# Nanobody substitutions at the surface of Rv0637

The target, UPF0336 protein Rv0637 from Mycobacterium tuberculosis: MALKTDIRGMIWRYPDYFIVGREQCREFARAVKCDHPAFFSEEAAADLGYDALVAPLTFVTILAKYVQLDFFRHVDVGMETMQIVQVDQRFVFHKPVLAGDKLWARMDIHSVDERFGADIVVTRNLCTNDDGELVMEAYTTLMGQQGDGSARLKWDKESGQVIRTA

The starting binder, a nanobody (VHH): QVQLVESGGGMVQPGGSLRLSCAASGFDLRYFTMAWVRRAPGKGPEWVSTIEIGDDYIYYADSVKGRFTISRDNAKNTLYLQMNSLKPEDTALYYCARFKRNGDYDDLGAIAYWGQGTQVTVSS

Here is the predicted structure of the unmutated complex.
């Protein structure tokens, strides 16, 4: 099934910024069982040369979620009749992110494909700090299927492809 | 300290070529969106070209598309503008620029740092 709008190559610049919260970082680190002291103590972070708590690497993924939601709110791809699920996510980290950092995001539609009637979209979020420096890239794979969610299709992580299960 | 130093300008006949260079110091050029901007005599600044972070997205003003090529060499921390098929209307002071945040690729208001510029003159 094809998306209602051809979104290939679209770029979406999120009009707002995200502040990395100190307590959000600490709560996230506890939830994912990261126990390095630099996630919890400014003194420990300073011993490694950082001016604030270090954000766990995957903490900043929430920004990608907000940007994707904003995109789909403004670009009608036919979501009302589709089940859309995130089936994969991959990151490239360039610079540490610290509590208090102001982060900006630009998303682009990295690829659009179709397999067995499912739409496969990869979004790429490029995250920059307030100086404009690229700190992180997030690649999110979304699978869209028409219907009530009864799935005959599954994402196979090893092959990176949609496969049939029934 | 952020510093941008342009070079490679000069006088050239119509139809000629020049390659501008911008040596960056105080930051790693590869992680920033960079641009070339020009100012013709008696005119305001005009956006020429942008190379975004990730290098997948390169943009040109319509007036230079097909004639100019922006690129960068991350090992030398240097931005380039290859200018071919030069016309008299390309005569201007050319600036290297670094963006301050994630804005539109042609938004001059999103530029945080400018170089001193290098003069390009195209005349018979």
């Amino acid at each position: 099934m094809a998306l209602k709008t051809d979104i290939r190559g679209m770029i979406w610049r999120y009009p707002d910024y995200f502040i990395v919260g100190r307590e959000q970082c600490r709560e996230f680190a506890r939830a994912v069982k990261c126990d390095h002291p630099a996630f919890f103590s400014e003194e420990a972070a300073a011993d490694l040369g950082y001016d604030a708590l270090v954000a766990p690497l995957t903490f900043v993924t929430i920004l990608a979620k907000y940007v994707q939601l904003d995109f789909f709110r403004h670009v009608d791809v036919g979501m009302e009749t589709m089940q859309i699920v995130q089936v994969d996510q991959r990151f490239v980290f360039h610079k540490p992110v610290l509590a208090g950092d102001k982060l900006w995001a630009r998303m682009d539609i990295h690829s659009v494909d179709e397999r067995f009637g499912a739409d496969i979209v990869v979004t790429r979020n490029l995250c920059t700090n307030d100086d404009g420096e690229l700190v992180m890239e997030a690649y999110t794979t979304l699978m869209g299927q028409q219907g009530d969610g009864s799935a005959r299709l599954k994402w196979d992580k090893e092959s990176g492809q949609v496969i049939r299960t029934a | 300290q952020v510093q941008l130093v342009e070079s490679g300008g000069g006088m050239v006949q119509p139809g000629g070529s020049l390659r501008l260079s911008c040596a960056a110091s105080g930051f790693d050029l590869r992680y920033f969106t960079m641009a070339w901007v020009r100012r013709a005599p008696g005119k305001g600044p005009e956006w020429v070209s942008t190379i975004e972070i990730g290098d997948d997205y390169i943009y040109y003003a319509d007036s230079v598309k097909g004639r100019f090529t922006i690129s960068r060499d991350n090992a030398k921390n240097t931005l380039y503008l290859q200018m071919n098929s030069l016309k008299p209307e390309d005569t201007a002071l050319y600036y290297c620029a670094r963006f301050k945040r994630n804005g539109d690729y042609d938004d001059l208001g999103a530029i945080a740092y400018w170089g001193q510029g290098t003069q390009v003159t195209v005349s018979s």

The target's strands present the charged Arg13, Arg106, Asp108 and Arg124 alongside the hydrophobic Ile11, Trp104 and Leu126. The site extends onto its loops, chiefly the stretch from Asp130 to Leu134. All three binding loops of the nanobody, CDR1 to CDR3, take part. Residues are numbered sequentially along each chain, without an antibody scheme.

None of these nanobodies has been made or assayed, so every structure and effect on binding is a prediction. Each round modifies the incumbent, the best design so far, and is judged against it.

## CDR3 and CDR1 beside the target's Gly132 loop

Round 1. Binder Lys100 shares a backbone hydrogen bond with target Gly132, and binder Arg101 rests against target Trp104. What does K100Y + R101H do?

Result: The pair is expected to reduce affinity and is dropped. His101 packs and hydrogen-bonds with target Trp104 and Asp130, but Tyr100 only grazes the loop, and binder Asn102 loses its bond to target Arg13. The lost bonds may outweigh the new ones, though neither substitution can be blamed alone.

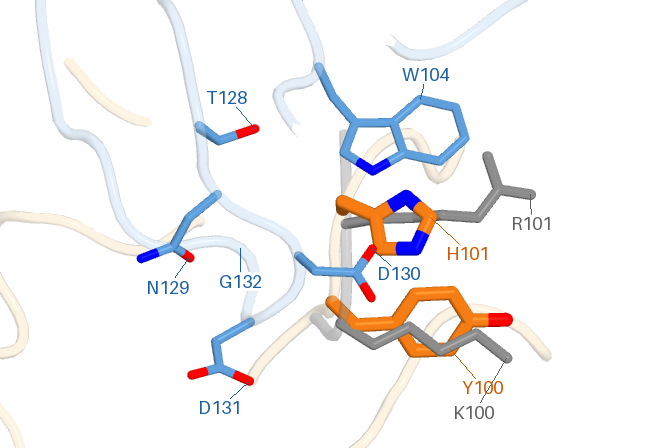
K100Y + R101H near target Trp104, Asp130 and Gly132, with old side chains gray, new ones orange and target residues blue. In every panel, a dashed line is a polar contact in that particular model; the discussion ignores those that don't recur across predictions.

Round 2. Binder Phe99 only brushes target Asp131 and Gly132. How does F99N fare?

Result: It is expected to reduce affinity, and the start remains the incumbent. No reliable bound arrangement emerges. Such light contacts explain little, but the ring may help hold CDR3 in shape.

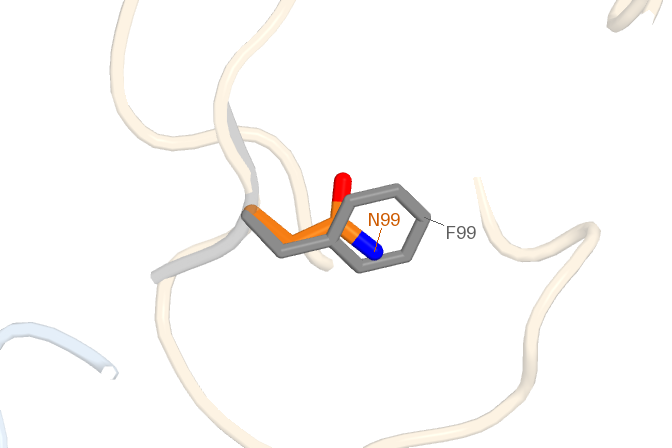
F99N, with no target residue near enough to be drawn.

Round 3. Binder Lys100 meets target Gly132 through its backbone. What follows from K100R?

Result: Affinity is expected to stay about the same, so lysine remains. Arg100 keeps the backbone bond and the positive charge, which probably makes the two interchangeable despite some shifts in neighboring contacts.

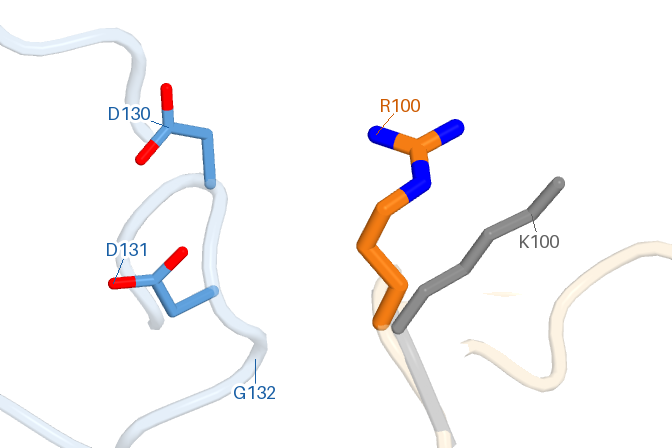
K100R beside target Asp130, Asp131 and Gly132.

Round 4. In CDR1, Phe32 lies against target Gly132 and Glu133. What is the effect of F32N?

Result: This substitution is expected to reduce affinity greatly and is rejected. The binder cannot be placed with confidence. Glycine leaves the target's backbone open to a flat ring, and a small polar amide is probably a poor cover for it.

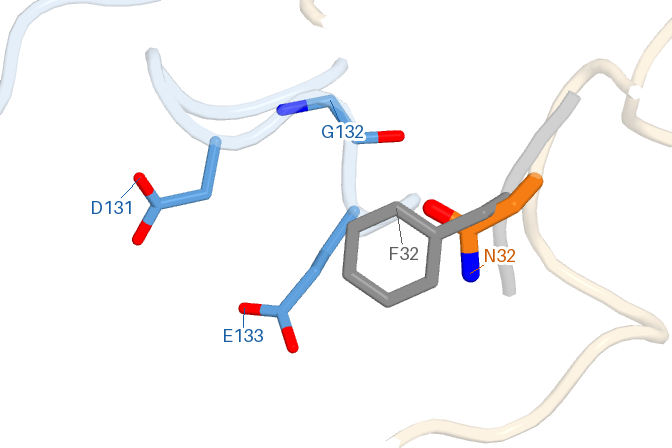
F32N beside target Asp131, Gly132 and Glu133.

Round 5. What about F32Y, which adds a hydroxyl to the binder ring lying on target Gly132 and Glu133?

Result: It too is expected to reduce affinity greatly, and Phe32 stays. With no trustworthy complex, the cause is uncertain. Both replacements add polar groups, so the position may need a nonpolar side chain of closely matched size.

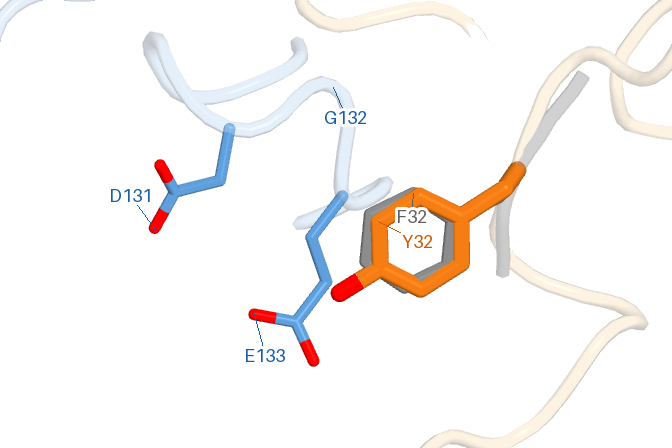
F32Y beside target Asp131, Gly132 and Glu133.

## CDR2 and CDR3 across the strands

Round 6. Binder Ile53 sits against target Leu126 and Leu134, while binder Asn102 hydrogen-bonds to target Arg13 and leans on Arg106. How does I53S + N102M compare?

Result: Together they are expected to reduce affinity, and neither is kept. The bound geometry is uncertain. Serine may leave the leucines uncovered, and methionine cannot reproduce an amide's hydrogen bonds, so either could be responsible.

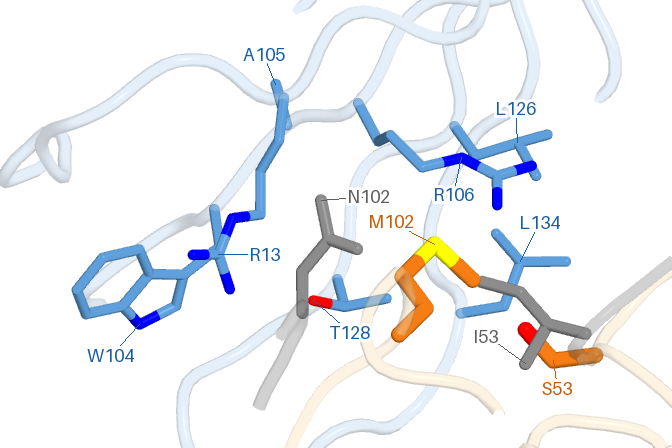
I53S + N102M among target Arg13, Arg106, Leu126 and Leu134.

Round 7. The backbone of binder Gly103 hydrogen-bonds to target Arg13, which binder Asp104 scarcely reaches. What happens with G103P + D104E?

Result: The pair is expected to enhance affinity greatly and enters the incumbent. Pro103 keeps the backbone bond, and Glu104 forms a salt bridge with Arg13. Binder Arg101 gains backbone bonds to target Thr128 and Asp130, while binder Lys100 loses its bond to Gly132. Glutamate's extra methylene plausibly supplies the reach, and proline may stiffen the loop, but this round cannot separate them.

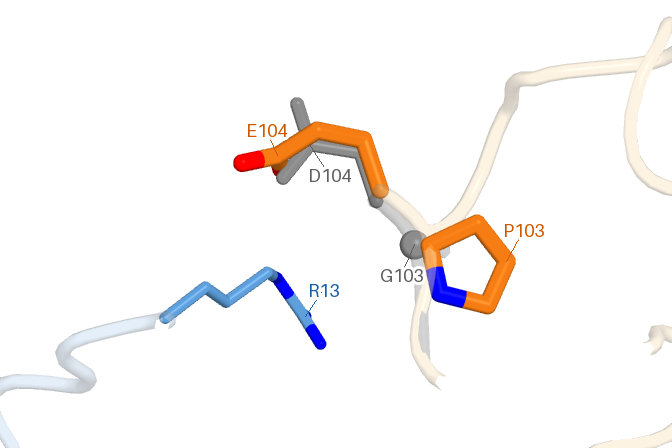
G103P + D104E next to target Arg13.

Round 8. In CDR2, Tyr57 covers target Ile11, Arg106 and Asp108. What does Y57H change?

Result: It is expected to enhance affinity slightly and is carried forward. His57 stays on Ile11 and hydrogen-bonds to Asp108. That gain may be partly offset, since binder Asp56 now lies near the like-charged Asp108 and binder Asn102 loses its bond to target Arg13.

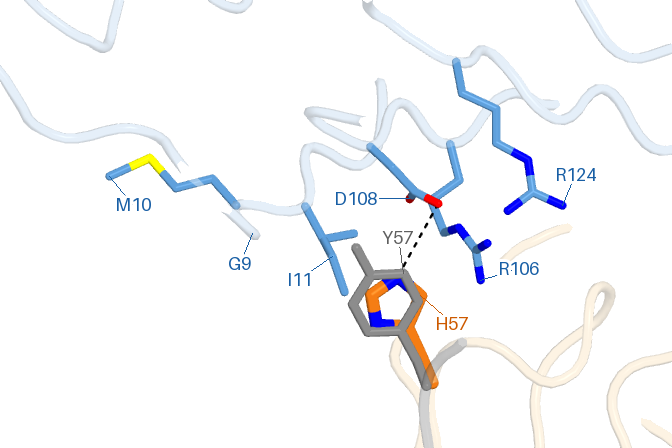
Y57H among target Ile11, Arg106, Asp108 and Arg124.

Round 9. With binder His57 touching target Ile11 and bonding to Asp108, how does H57M fare?

Result: Methionine is expected to reduce affinity slightly, so histidine stays. Met57 touches both target residues without the hydrogen bond, while binder Asn102 regains its bond to target Arg13. A polar partner for Asp108 seems modestly useful.

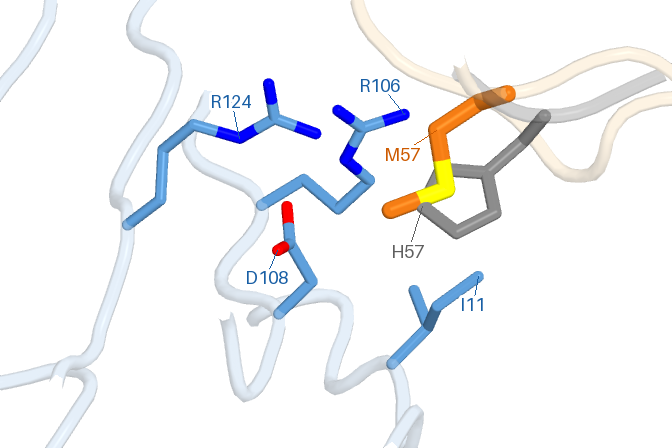
H57M among target Ile11, Arg106, Asp108 and Arg124.

## Around the target's Trp104 and Arg13

Round 10. Binder Arg101 rests on target Trp104, salt-bridges Asp130 and bonds through its backbone to Thr128 and Asp130, but lies near the target's positive Lys102. Binder Tyr105 skims target Arg13. What comes of R101P + Y105P?

Result: This variant is expected to enhance affinity and becomes the incumbent. Pro101 nestles against target Trp104 and Asp130 through Gly132, while Pro105 hardly touches the target. Binder Phe32 gains contact with target Asp131, and binder Asn102 trades a bond to the target backbone at Leu126 for bonds at Tyr14 and Ala105. Closer packing, a stiffer loop and relief of charge repulsion may all contribute.

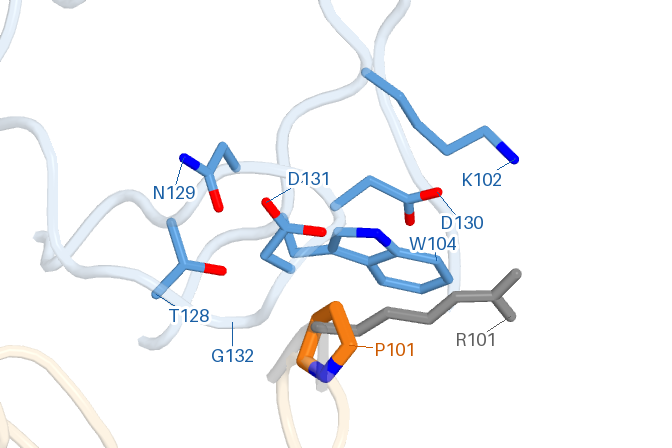
R101P near target Lys102, Trp104 and Asp130 through Gly132.

Round 11. Binder Glu52 forms salt bridges with target Arg13 and Arg106 and also packs against the latter. What does E52D do?

Result: Little change in affinity is expected, and Glu52 is retained. The shorter Asp52 keeps both bridges, suggesting that charge matters more than length here.

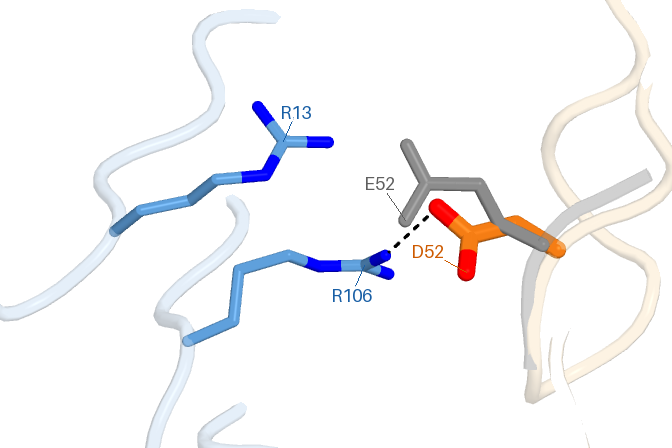
E52D with target Arg13 and Arg106.

Round 12. Binder Pro103 holds target Arg13 by a backbone hydrogen bond. What follows from P103G?

Result: Affinity is expected to be essentially unchanged, and the incumbent stands. Gly103 makes only glancing contact with Arg13, so neither the ring nor that bond appears essential. This points to D104E as the main contributor in round 7, although the surrounding sequence has since changed.

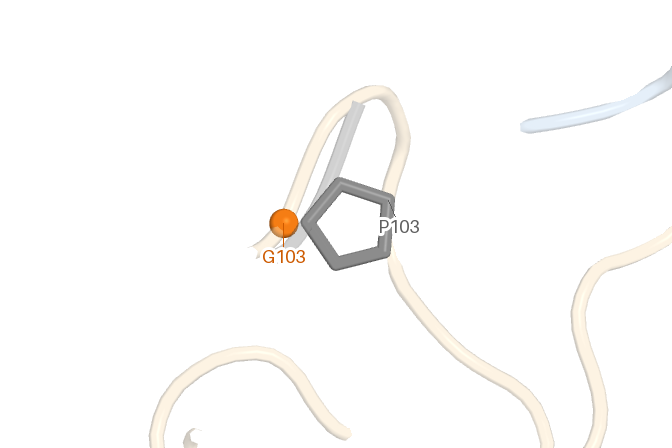
P103G, with no target residue within drawing range.

Round 13. Binder Pro101 fits against target Trp104 and Asp130 through Gly132, whereas binder Gly109 has no lasting target contact. How does P101G + G109D compare?

Result: The combination is expected to reduce affinity and is set aside. Gly101 exchanges the packing for backbone bonds to target Thr128 and Asp130, and Asp109 finds no steady partner. The contacts suggest position 101 as the cause without isolating it.

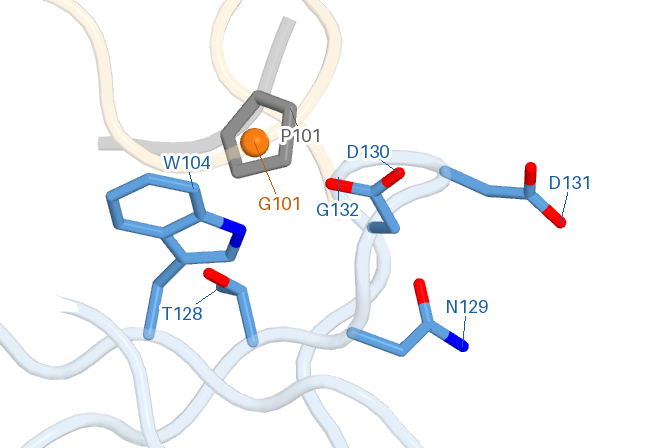
P101G near target Trp104, Thr128 and Asp130.

Round 14. What happens when P101G alone replaces the binder proline lying on target Trp104 and the adjoining loop?

Result: By itself it is expected to reduce affinity, so Pro101 stays. Gly101 makes the same two backbone bonds, but binder Phe32 loses target Asp131 and binder Asn102 loses target Tyr14. Arg101 makes those backbone bonds as well, which suggests that proline's shape and rigidity are worth more than they are.

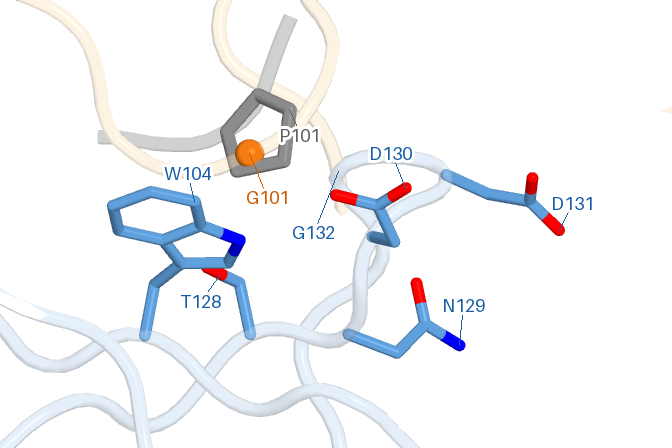
P101G with target Trp104 and Thr128 through Gly132.

## CDR2 near the target's Arg106 and Arg124

Round 15. Binder Ile53 touches target Leu126 and Leu134 and bonds through its backbone to Arg106, while binder Lys100 now just grazes target Gly132. What is the effect of I53V + K100R?

Result: The pair is expected to leave affinity about level and is not adopted. Val53 keeps Leu134 and the backbone bond but gives up Leu126, and Arg100 remains peripheral. A smaller branched hydrophobe seems tolerable, perhaps helped by a new salt bridge from binder Asp56 to target Arg106.

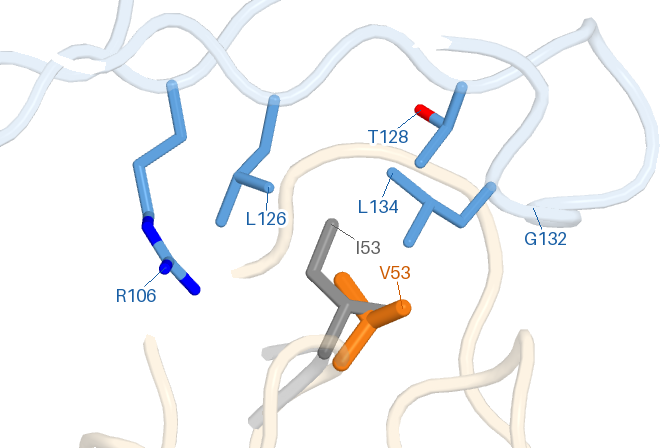
I53V among target Arg106, Leu126 and Leu134.

Round 16. Binder Asp56 salt-bridges target Arg124 while lying near Asp108, and binder Glu104 salt-bridges target Arg13. How does D56T + E104Q fare?

Result: These substitutions are expected to reduce affinity, and both acids stay. Thr56 touches Arg124 and hydrogen-bonds to target Arg106, while Gln104 scarcely meets Arg13. Neutral groups apparently cannot make up for the two salt bridges, though each one's share is unknown.

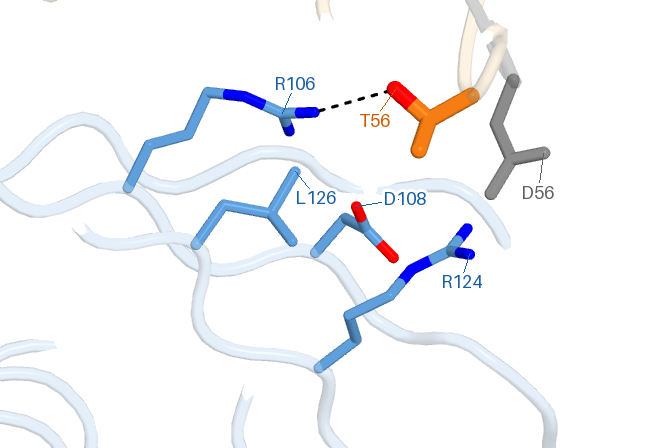
D56T near target Arg106, Asp108 and Arg124.

Round 17. Binder Ile53 contacts target Leu126, Leu134 and Arg106, and binder Asp56 pairs with target Arg124. What does I53M + D56E do?

Result: It is expected to reduce affinity, leaving the incumbent in place. Met53 keeps both leucines and adds target Thr128 but loses the backbone bond to Arg106. Glu56 makes no steady contact, while binder Asp55 engages both arginines and comes near target Asp108. One or both longer side chains may disturb the seating of CDR2.

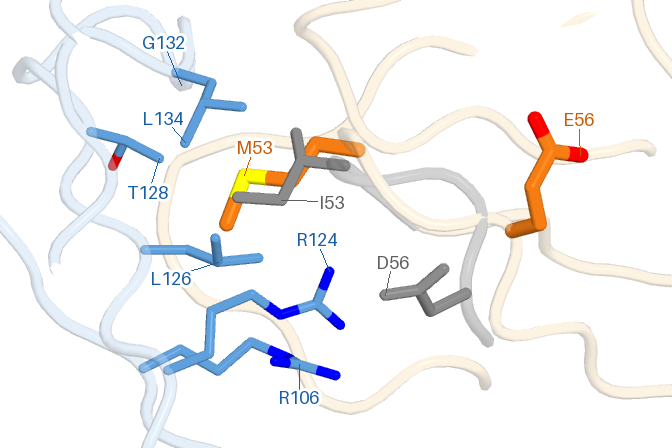
I53M + D56E among target Arg106, Arg124, Leu126 and Leu134.

Round 18. Binder His57 lies on target Ile11 and hydrogen-bonds to Asp108. What comes of H57R?

Result: No appreciable change in affinity is expected, and His57 remains. Arg57 keeps Ile11, salt-bridges Asp108 and bonds to the backbone of target Gly9. It also brings positive charge near target Arg106 and Arg124, which may cancel those gains.

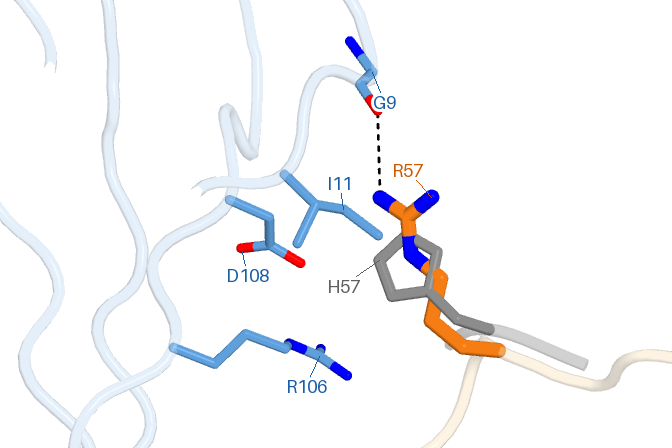
H57R near target Gly9, Ile11, Arg106 and Asp108.

## The whole interface

The best design overall is the incumbent from round 10, carrying Y57H + R101P + G103P + D104E + Y105P. Together these are expected to enhance affinity greatly over the start, and the interface is modelled with confidence.

Its sequence: QVQLVESGGGMVQPGGSLRLSCAASGFDLRYFTMAWVRRAPGKGPEWVSTIEIGDDHIYYADSVKGRFTISRDNAKNTLYLQMNSLKPEDTALYYCARFKPNPEPDDLGAIAYWGQGTQVTVSS

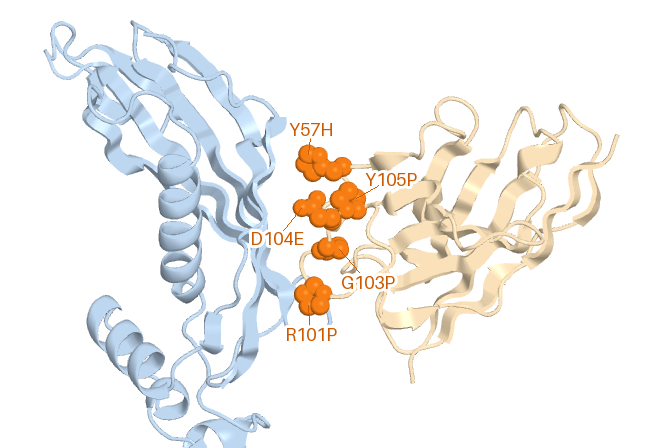
The final complex, with the target pale blue, the binder pale orange and side chains that differ from the start as orange spheres.

The predictions favor a binder that meets the target's arginines with acids of suitable reach: glutamate or aspartate at 52 for Arg13 and Arg106, glutamate at 104 for Arg13, and aspartate at 56 for Arg124. The evidence at 56 and 104 comes only from paired substitutions. At 57, histidine or arginine can both cover target Ile11 and bond to Asp108.

For packing, they favor phenylalanine at 32 against the target's Gly132 loop, proline at 101 beside target Trp104, and probably isoleucine or valine at 53 over target Leu134. Binder Tyr31 and Asn102 add hydrogen bonds to the target's backbone, and binder Phe99 appears worth keeping despite its sparse contacts. Position 100 accepts lysine or arginine, and 103 proline or glycine.

The predictions weigh most heavily against added polarity at 32, even a single hydroxyl. They also disfavor asparagine at 99, glycine at 101, neutralizing 56 and 104 together, and lengthening 53 and 56 together.